Design review of a nanobody against an aspartate aminotransferase family protein

The target is an aspartate aminotransferase family protein from Actinomycetota.

Target sequence: MEQTLAVAAGAEEAIGRLDYVEMVRPRQLSVVTFRRIGWTPQEYQEWSESLLRAHFAFVTPTRHGEETVARFAIVNPRTTREDIVAILETMA

Starting nanobody, numbered sequentially along the chain: QVQLVESGGGLVQAGGSLRLSCAASGSSLSRYIAGWYRQAPGKQRELVAAINSHGSTNYADSVKGRFTLSRDNAKNTVYLQMNSLKPEDTAVYYCNVFRRREYWGQGTQVTVSS

Predicted starting complex, target first:
Amino acid sequence: MEQTLAVAAGAEEAIGRLDYVEMVRPRQLSVVTFRRIGWTPQEYQEWSESLLRAHFAFVTPTRHGEETVARFAIVNPRTTREDIVAILETMA
Amino acid sequence: QVQLVESGGGLVQAGGSLRLSCAASGSSLSRYIAGWYRQAPGKQRELVAAINSHGSTNYADSVKGRFTLSRDNAKNTVYLQMNSLKPEDTAVYYCNVFRRREYWGQGTQVTVSS
């Protein structure tokens, strides 16, 4: 629990430093909800599928109102901050 | 845009080794997820090995301990060292890189004879 919360806090911090993503709302425990600026639902789907196919992440696009956004649910204790940063870099 | 040139496929006897190379041009692969997938006749394309921008690797269970994925950022090239090859490894092997968009190579045939 402590490690997953620390990784989630690091994800929120990393998103705040990037100009192509932004938080949709404040972090809720280990759940980080954010958007890639300008992406369509199809772009989220292709991104999610590529990460899943490579076995690097299970990230599921979700709804925030009528908008499709990205969500990290950091529940795997083996997930590292470096893993999250690497995922965000694929969205640049 | 990224262009990928695959090499190193061919025919080899069971127990042998091959090294696949995937050279990229048009962009540095250092920030990409890069890897190899394979597709045998009548099968779906499956992950063989992938490496992320920070050097973390994933391998299919069927190849762990036999295959080694590496990346040489200076040569902008991804390698798959394939040892102890089995007939079940026979497939077309595809290089894939991903950052925002996927790029695929044309595929290289690997045939392992018994």

All structures and effects on binding described here come from computation, and none has been measured by experiment.

The first design, the S56F variant, is expected to bind the target less tightly than the starting nanobody. The binder's S56, in CDR2, only grazes the target's F56 and D83. The phenylalanine that replaces it still only grazes the target's F56, so it may be a large hydrophobic group with nowhere to bury itself. Serine stays.

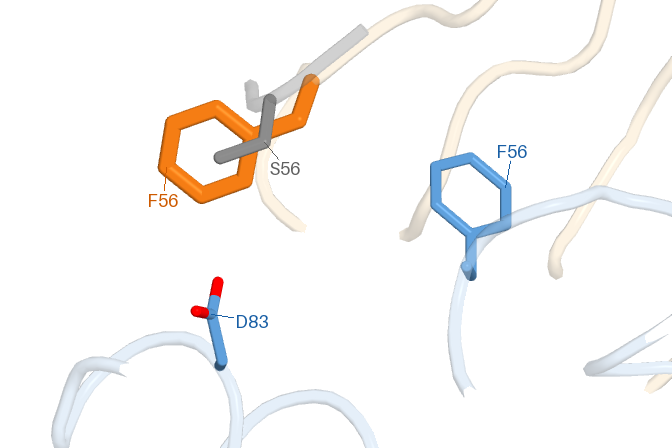
S56F beside target residues F56 and D83, with the old side chain in gray, the new one in orange and the target's residues in blue. Throughout, dashed lines are the polar contacts of just the one model drawn; the text goes by what most predictions agree on, which may be fewer bonds.

With F98L in CDR3, the binder is predicted to hold the target about as well as the starting design. F98 rests against the target's W47, S50 and T90, whereas leucine meets S50 and L51. The binder's R100 gains contact with the target's A92, and its R99 loses a hydrogen bond to the backbone of the target's E89. These gains and losses may cancel, and the mutation is not kept.

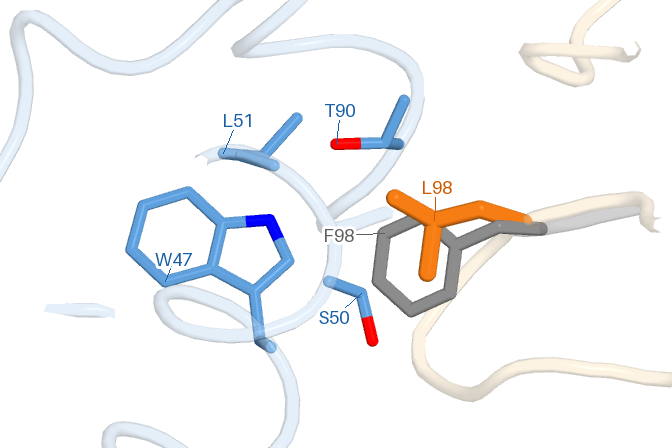
F98L with target residues W47, S50, L51 and T90.

After I33Y in CDR1, the binder is predicted to bind more loosely. Isoleucine touches the target's F56 and T90. Tyrosine keeps both, adds L51 and A86, and hydrogen bonds to the backbone of I87. The binder's Y37 and N52 also gain hydrogen bonds, while its R99 comes away from the target's T90. The contacts alone do not explain the decline, though the large, polar-tipped ring may be costly to fit here. The starting design remains the best so far.

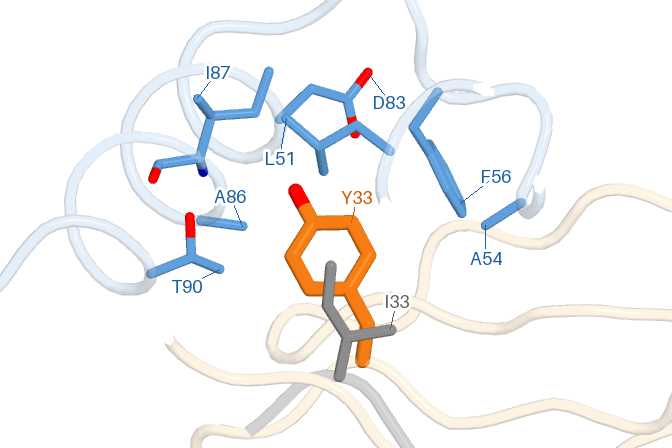
I33Y among target residues including L51, F56, A86, I87 and T90.

F98V is predicted to make binding essentially no different. Valine keeps the contact with the target's S50 but gives up W47 and T90. Elsewhere, the binder's N52 gains a hydrogen bond to the target's D83, and its R100 loses one to the backbone of A92. Since so small a side chain does about as well, the ring at position 98 seems dispensable. With nothing gained, F98 stays.

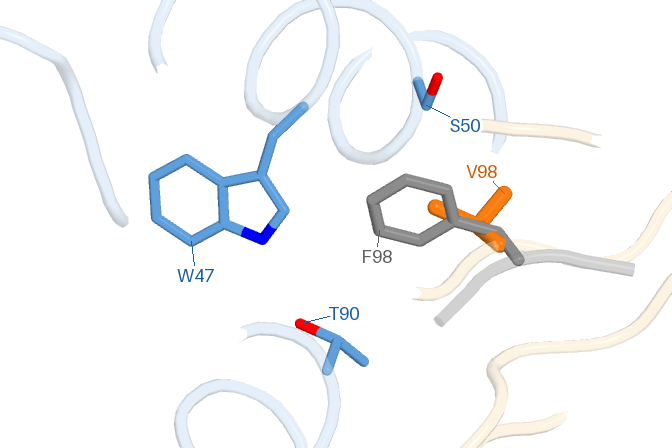
F98V with target residues W47, S50 and T90.

If the binder is given A50K, it is expected to bind the target far worse. A50, in CDR2, sits against the target's A54 and F56, and with lysine there the complex cannot be modelled reliably. There are no new contacts to inspect, but a long, charged side chain probably does not fit where a methyl group meets a nonpolar surface. The mutation is dropped.

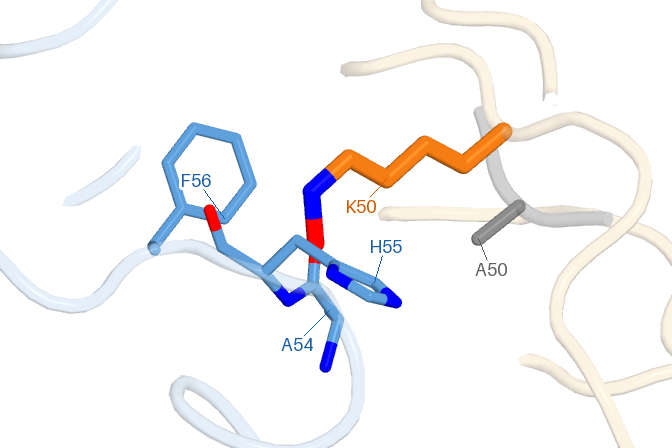
A50K with target residues A54, H55 and F56.

The E102Y variant is predicted to bind much less tightly than the best design so far. E102, in CDR3, lies against the target's S50, hydrogen bonds to it and forms a salt bridge with the target's R53. Tyrosine still touches S50 and bonds to its backbone, but has no charge to pair with R53. The lost salt bridge is a plausible cause, and glutamate is retained.

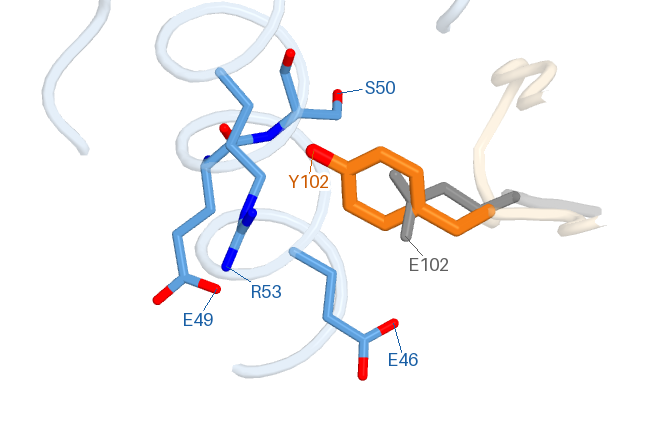
E102Y with target residues E46, E49, S50 and R53.

For R100G in CDR3, the prediction is tighter binding. The binder's R100 puts a positive charge near the target's R36. Glycine removes that charge and keeps the backbone-to-backbone hydrogen bond with the target's T90, which needs no side chain. Relief of the repulsion appears to outweigh the loss of a hydrogen bond to the target's A92 backbone and of the binder's E102 packing against S50. This becomes the best design so far, and R100G is carried forward.

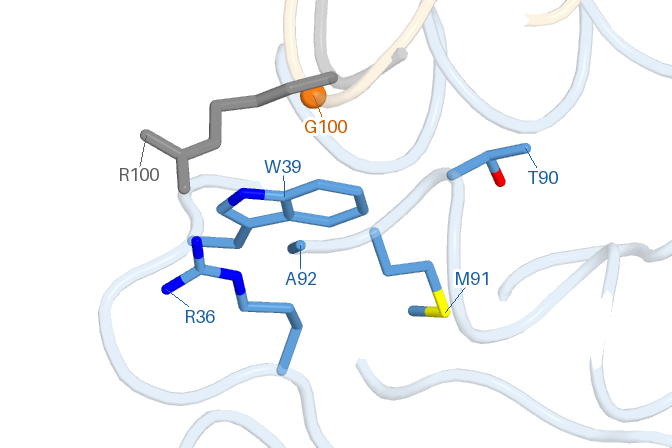
R100G with target residues R36, W39, T90, M91 and A92.

After E102D, the binder is expected to bind more loosely than the R100G design. Aspartate makes the same hydrogen bond to the target's S50 and the same salt bridge with R53, and the binder's W104 gains contact with R53. The contacts do not account for the result, although a side chain one carbon shorter may reach its partners with poorer geometry. E102 stays.

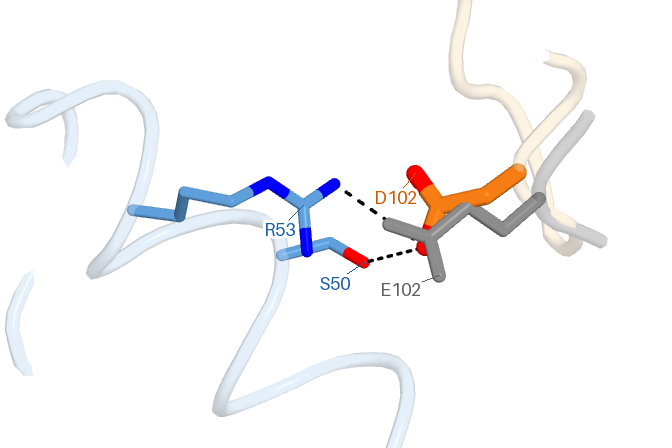
E102D with target residues S50 and R53.

I51F is expected to make binding much weaker. I51, in CDR2, hardly reaches the target's F56, yet the phenylalanine variant yields no dependable model of the complex. This position usually points into a nanobody's core, so a bulkier residue might disturb the loop and its target-facing neighbors. The mutation is discarded.

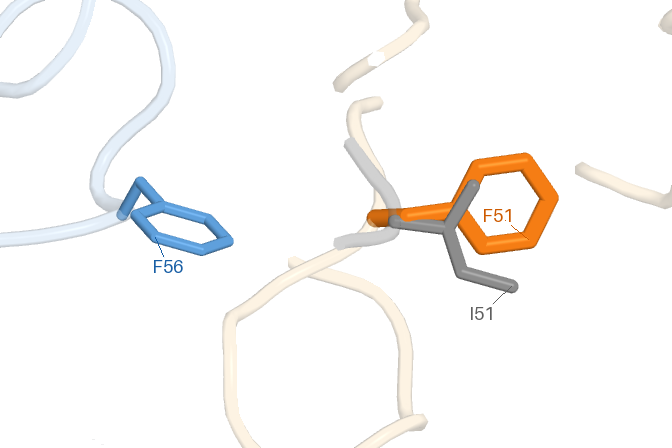
I51F with target residue F56.

Given R99N in CDR3, the binder is predicted to bind the target worse. In the best design so far, R99 only brushes the target's E89, T90 and A92. Asparagine hydrogen bonds to the backbone of E89 and settles against T90. These closer contacts offer no explanation for the decline, and arginine is kept.

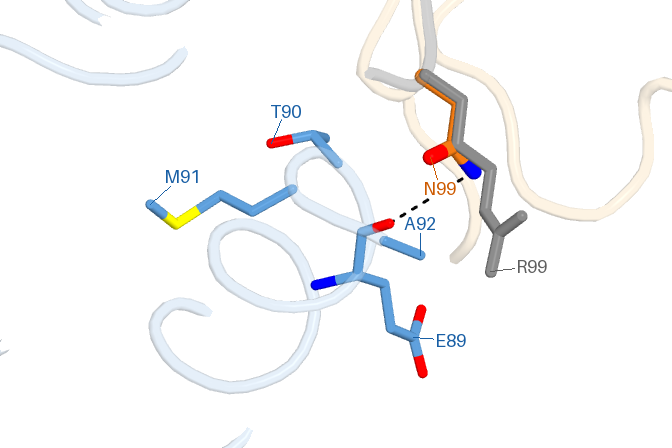
R99N with target residues E89, T90, M91 and A92.

The F98W variant is expected to bind far less tightly than the best design so far. Tryptophan touches the target's W47, S50 and T90 just as phenylalanine does, but the binder's E102 loses its hydrogen bond to S50. Since leucine and valine are tolerated, the double ring may simply be too bulky and may crowd the neighboring contacts. F98 is retained.

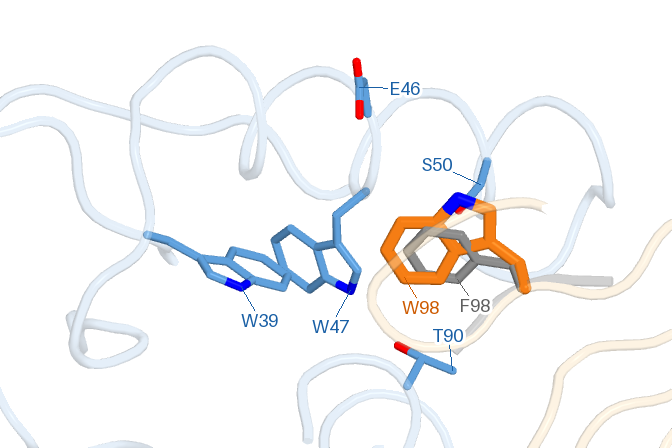
F98W with target residues W39, E46, W47, S50 and T90.

With N52L in CDR2, the binder is predicted to hold the target more tightly. Asparagine here touches only the target's F56, while leucine spreads across F56, D83, A86 and I87. The binder's I33 now reaches the target's L51, and its H54 trades contact with V85 and a hydrogen bond to E89 for packing and a hydrogen bond with D83. The binder's E102 loses its hydrogen bond to S50, so that loss need not sink a design. A hydrophobic side chain probably suits this largely nonpolar patch better than an amide does. N52L joins R100G in the best design so far.

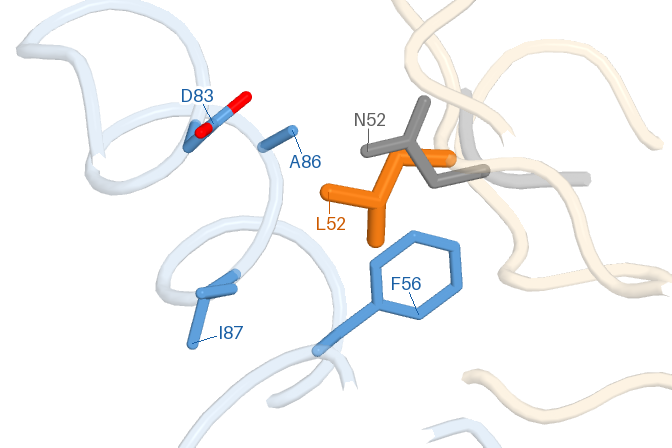
N52L with target residues F56, D83, A86 and I87.

After R99G, the binder is expected to bind much as before. With N52L in place, R99 hydrogen bonds to the backbone of the target's E89 and lies against T90, whereas glycine only skims T90. The binder's N96 and E102 gain hydrogen bonds to the target's R53 and S50, respectively. E102 also moves clear of the target's like-charged E46, while the binder's L47 loses contact with H55. The changes seem to balance, and R99G is not adopted.

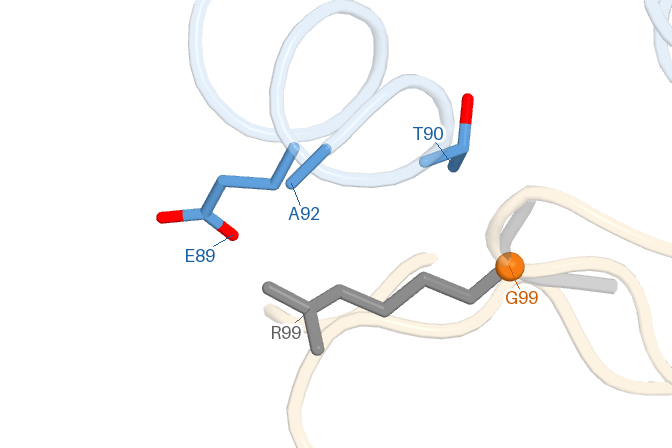
R99G with target residues E89, T90 and A92.

I33L is predicted to make binding stronger. Isoleucine contacts the target's L51, F56 and T90, and leucine keeps L51 and F56 while exchanging T90 for S50 and A54. The binder's A50 and L52 lose contact with the target's F56 and D83, respectively. The two side chains have the same size and differ in where they branch, so the gain probably comes from shape. That reading also fits the poorer result with the larger tyrosine. I33L is carried forward with N52L and R100G.

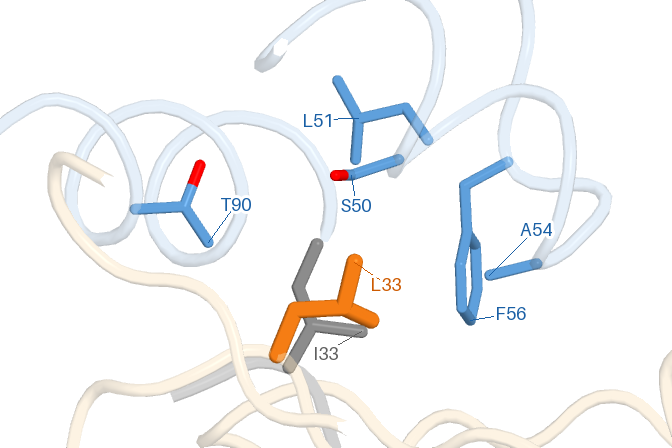
I33L with target residues S50, L51, A54, F56 and T90.

If this binder is given F98Y, it is predicted to bind the target about the same. Both rings lie against the target's E46, W47, S50 and T90, and the binder's S56 picks up a hydrogen bond to the target's D83. The added hydroxyl appears to be accommodated without finding a partner of its own. The best design so far is unchanged.

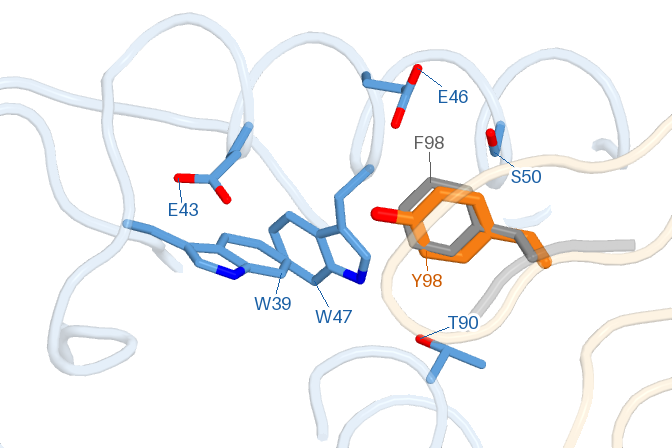
F98Y with target residues W39, E43, E46, W47, S50 and T90.

The R31K variant is expected to bind about as well as the best design so far. R31, in CDR1, rests against the target's E89, and lysine does the same. Exchanging one long, positive side chain for another seems to matter little here, and arginine stays.

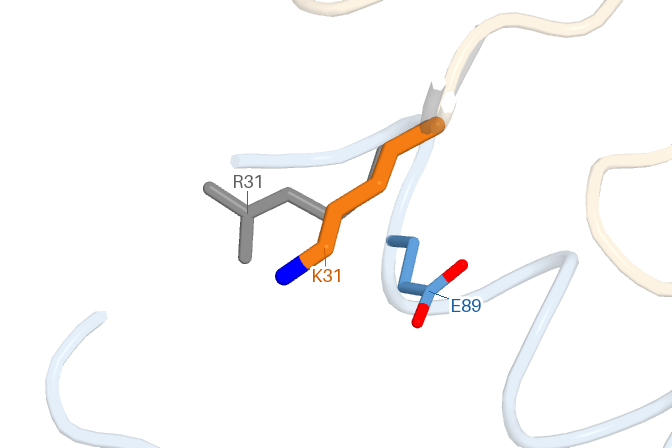
R31K with target residue E89.

For F98L, now made alongside I33L, N52L and R100G, the prediction is binding much like that of the best design so far. Leucine keeps the target's W47, S50 and T90 and swaps E46 for L51. The binder's S56 gains a hydrogen bond to the target's D83, and its L33 loses contact with S50. The result again suggests that position 98 does not need to be aromatic, and the mutation is not kept.

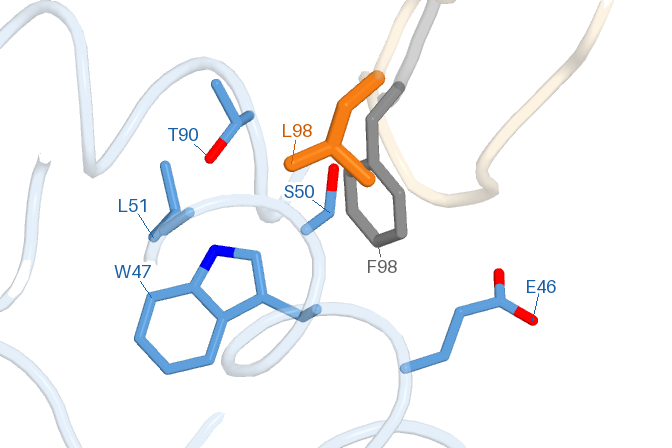
F98L with target residues E46, W47, S50, L51 and T90.

R31H is expected to leave binding about the same. Like arginine, histidine lies against the target's E89, and it adds a hydrogen bond to that residue. The bond brings no clear benefit, perhaps because water can satisfy the glutamate equally well. R31 remains.

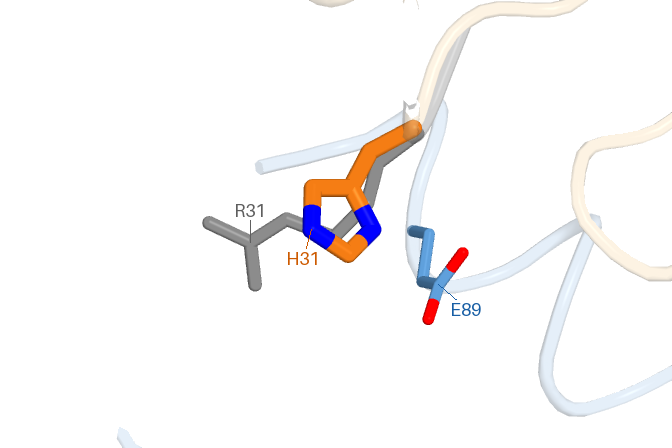
R31H with target residue E89.

The best design overall carries I33L, N52L and R100G. It is predicted to bind far better than the starting nanobody, and its interface is modelled with confidence.

Final sequence: QVQLVESGGGLVQAGGSLRLSCAASGSSLSRYLAGWYRQAPGKQRELVAAILSHGSTNYADSVKGRFTLSRDNAKNTVYLQMNSLKPEDTAVYYCNVFRGREYWGQGTQVTVSS

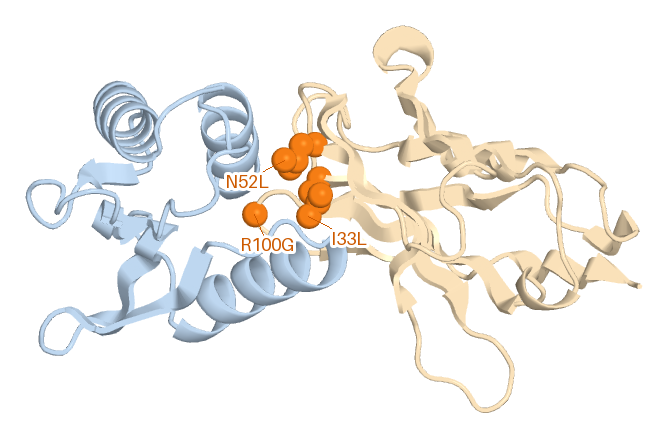
The whole final complex, with the target in pale blue, the binder in pale orange and the positions changed by I33L, N52L and R100G as orange spheres.

The predictions favor a binder that covers the target's nonpolar surface around L51, A54, F56, A86 and I87 with aliphatic side chains of modest size. That means leucine at binder positions 33 and 52, with the small A50 and the neighboring I51 left in place. In CDR3, they favor glutamate at 102, where both charge and length seem to matter for pairing with the target's R53. At 100 they favor glycine over arginine, keeping the backbone bond to the target's T90 without a positive charge near R36. The binder's Y37, L47, S53, H54 and N58 also contact the target in the final model, but their preferences are untested.

Other binder positions allow some latitude. Position 98 accepts phenylalanine, tyrosine, leucine or valine, and position 31 accepts arginine, lysine or histidine. Position 99 tolerates glycine, although asparagine fares worse in an earlier background. The mutations most to be avoided are A50K, I51F, F98W and E102Y, with smaller predicted losses for S56F, I33Y, E102D and R99N. Extra contacts alone are a poor guide on this target, where the predicted gains seem to come from a better hydrophobic fit and from removing a like charge.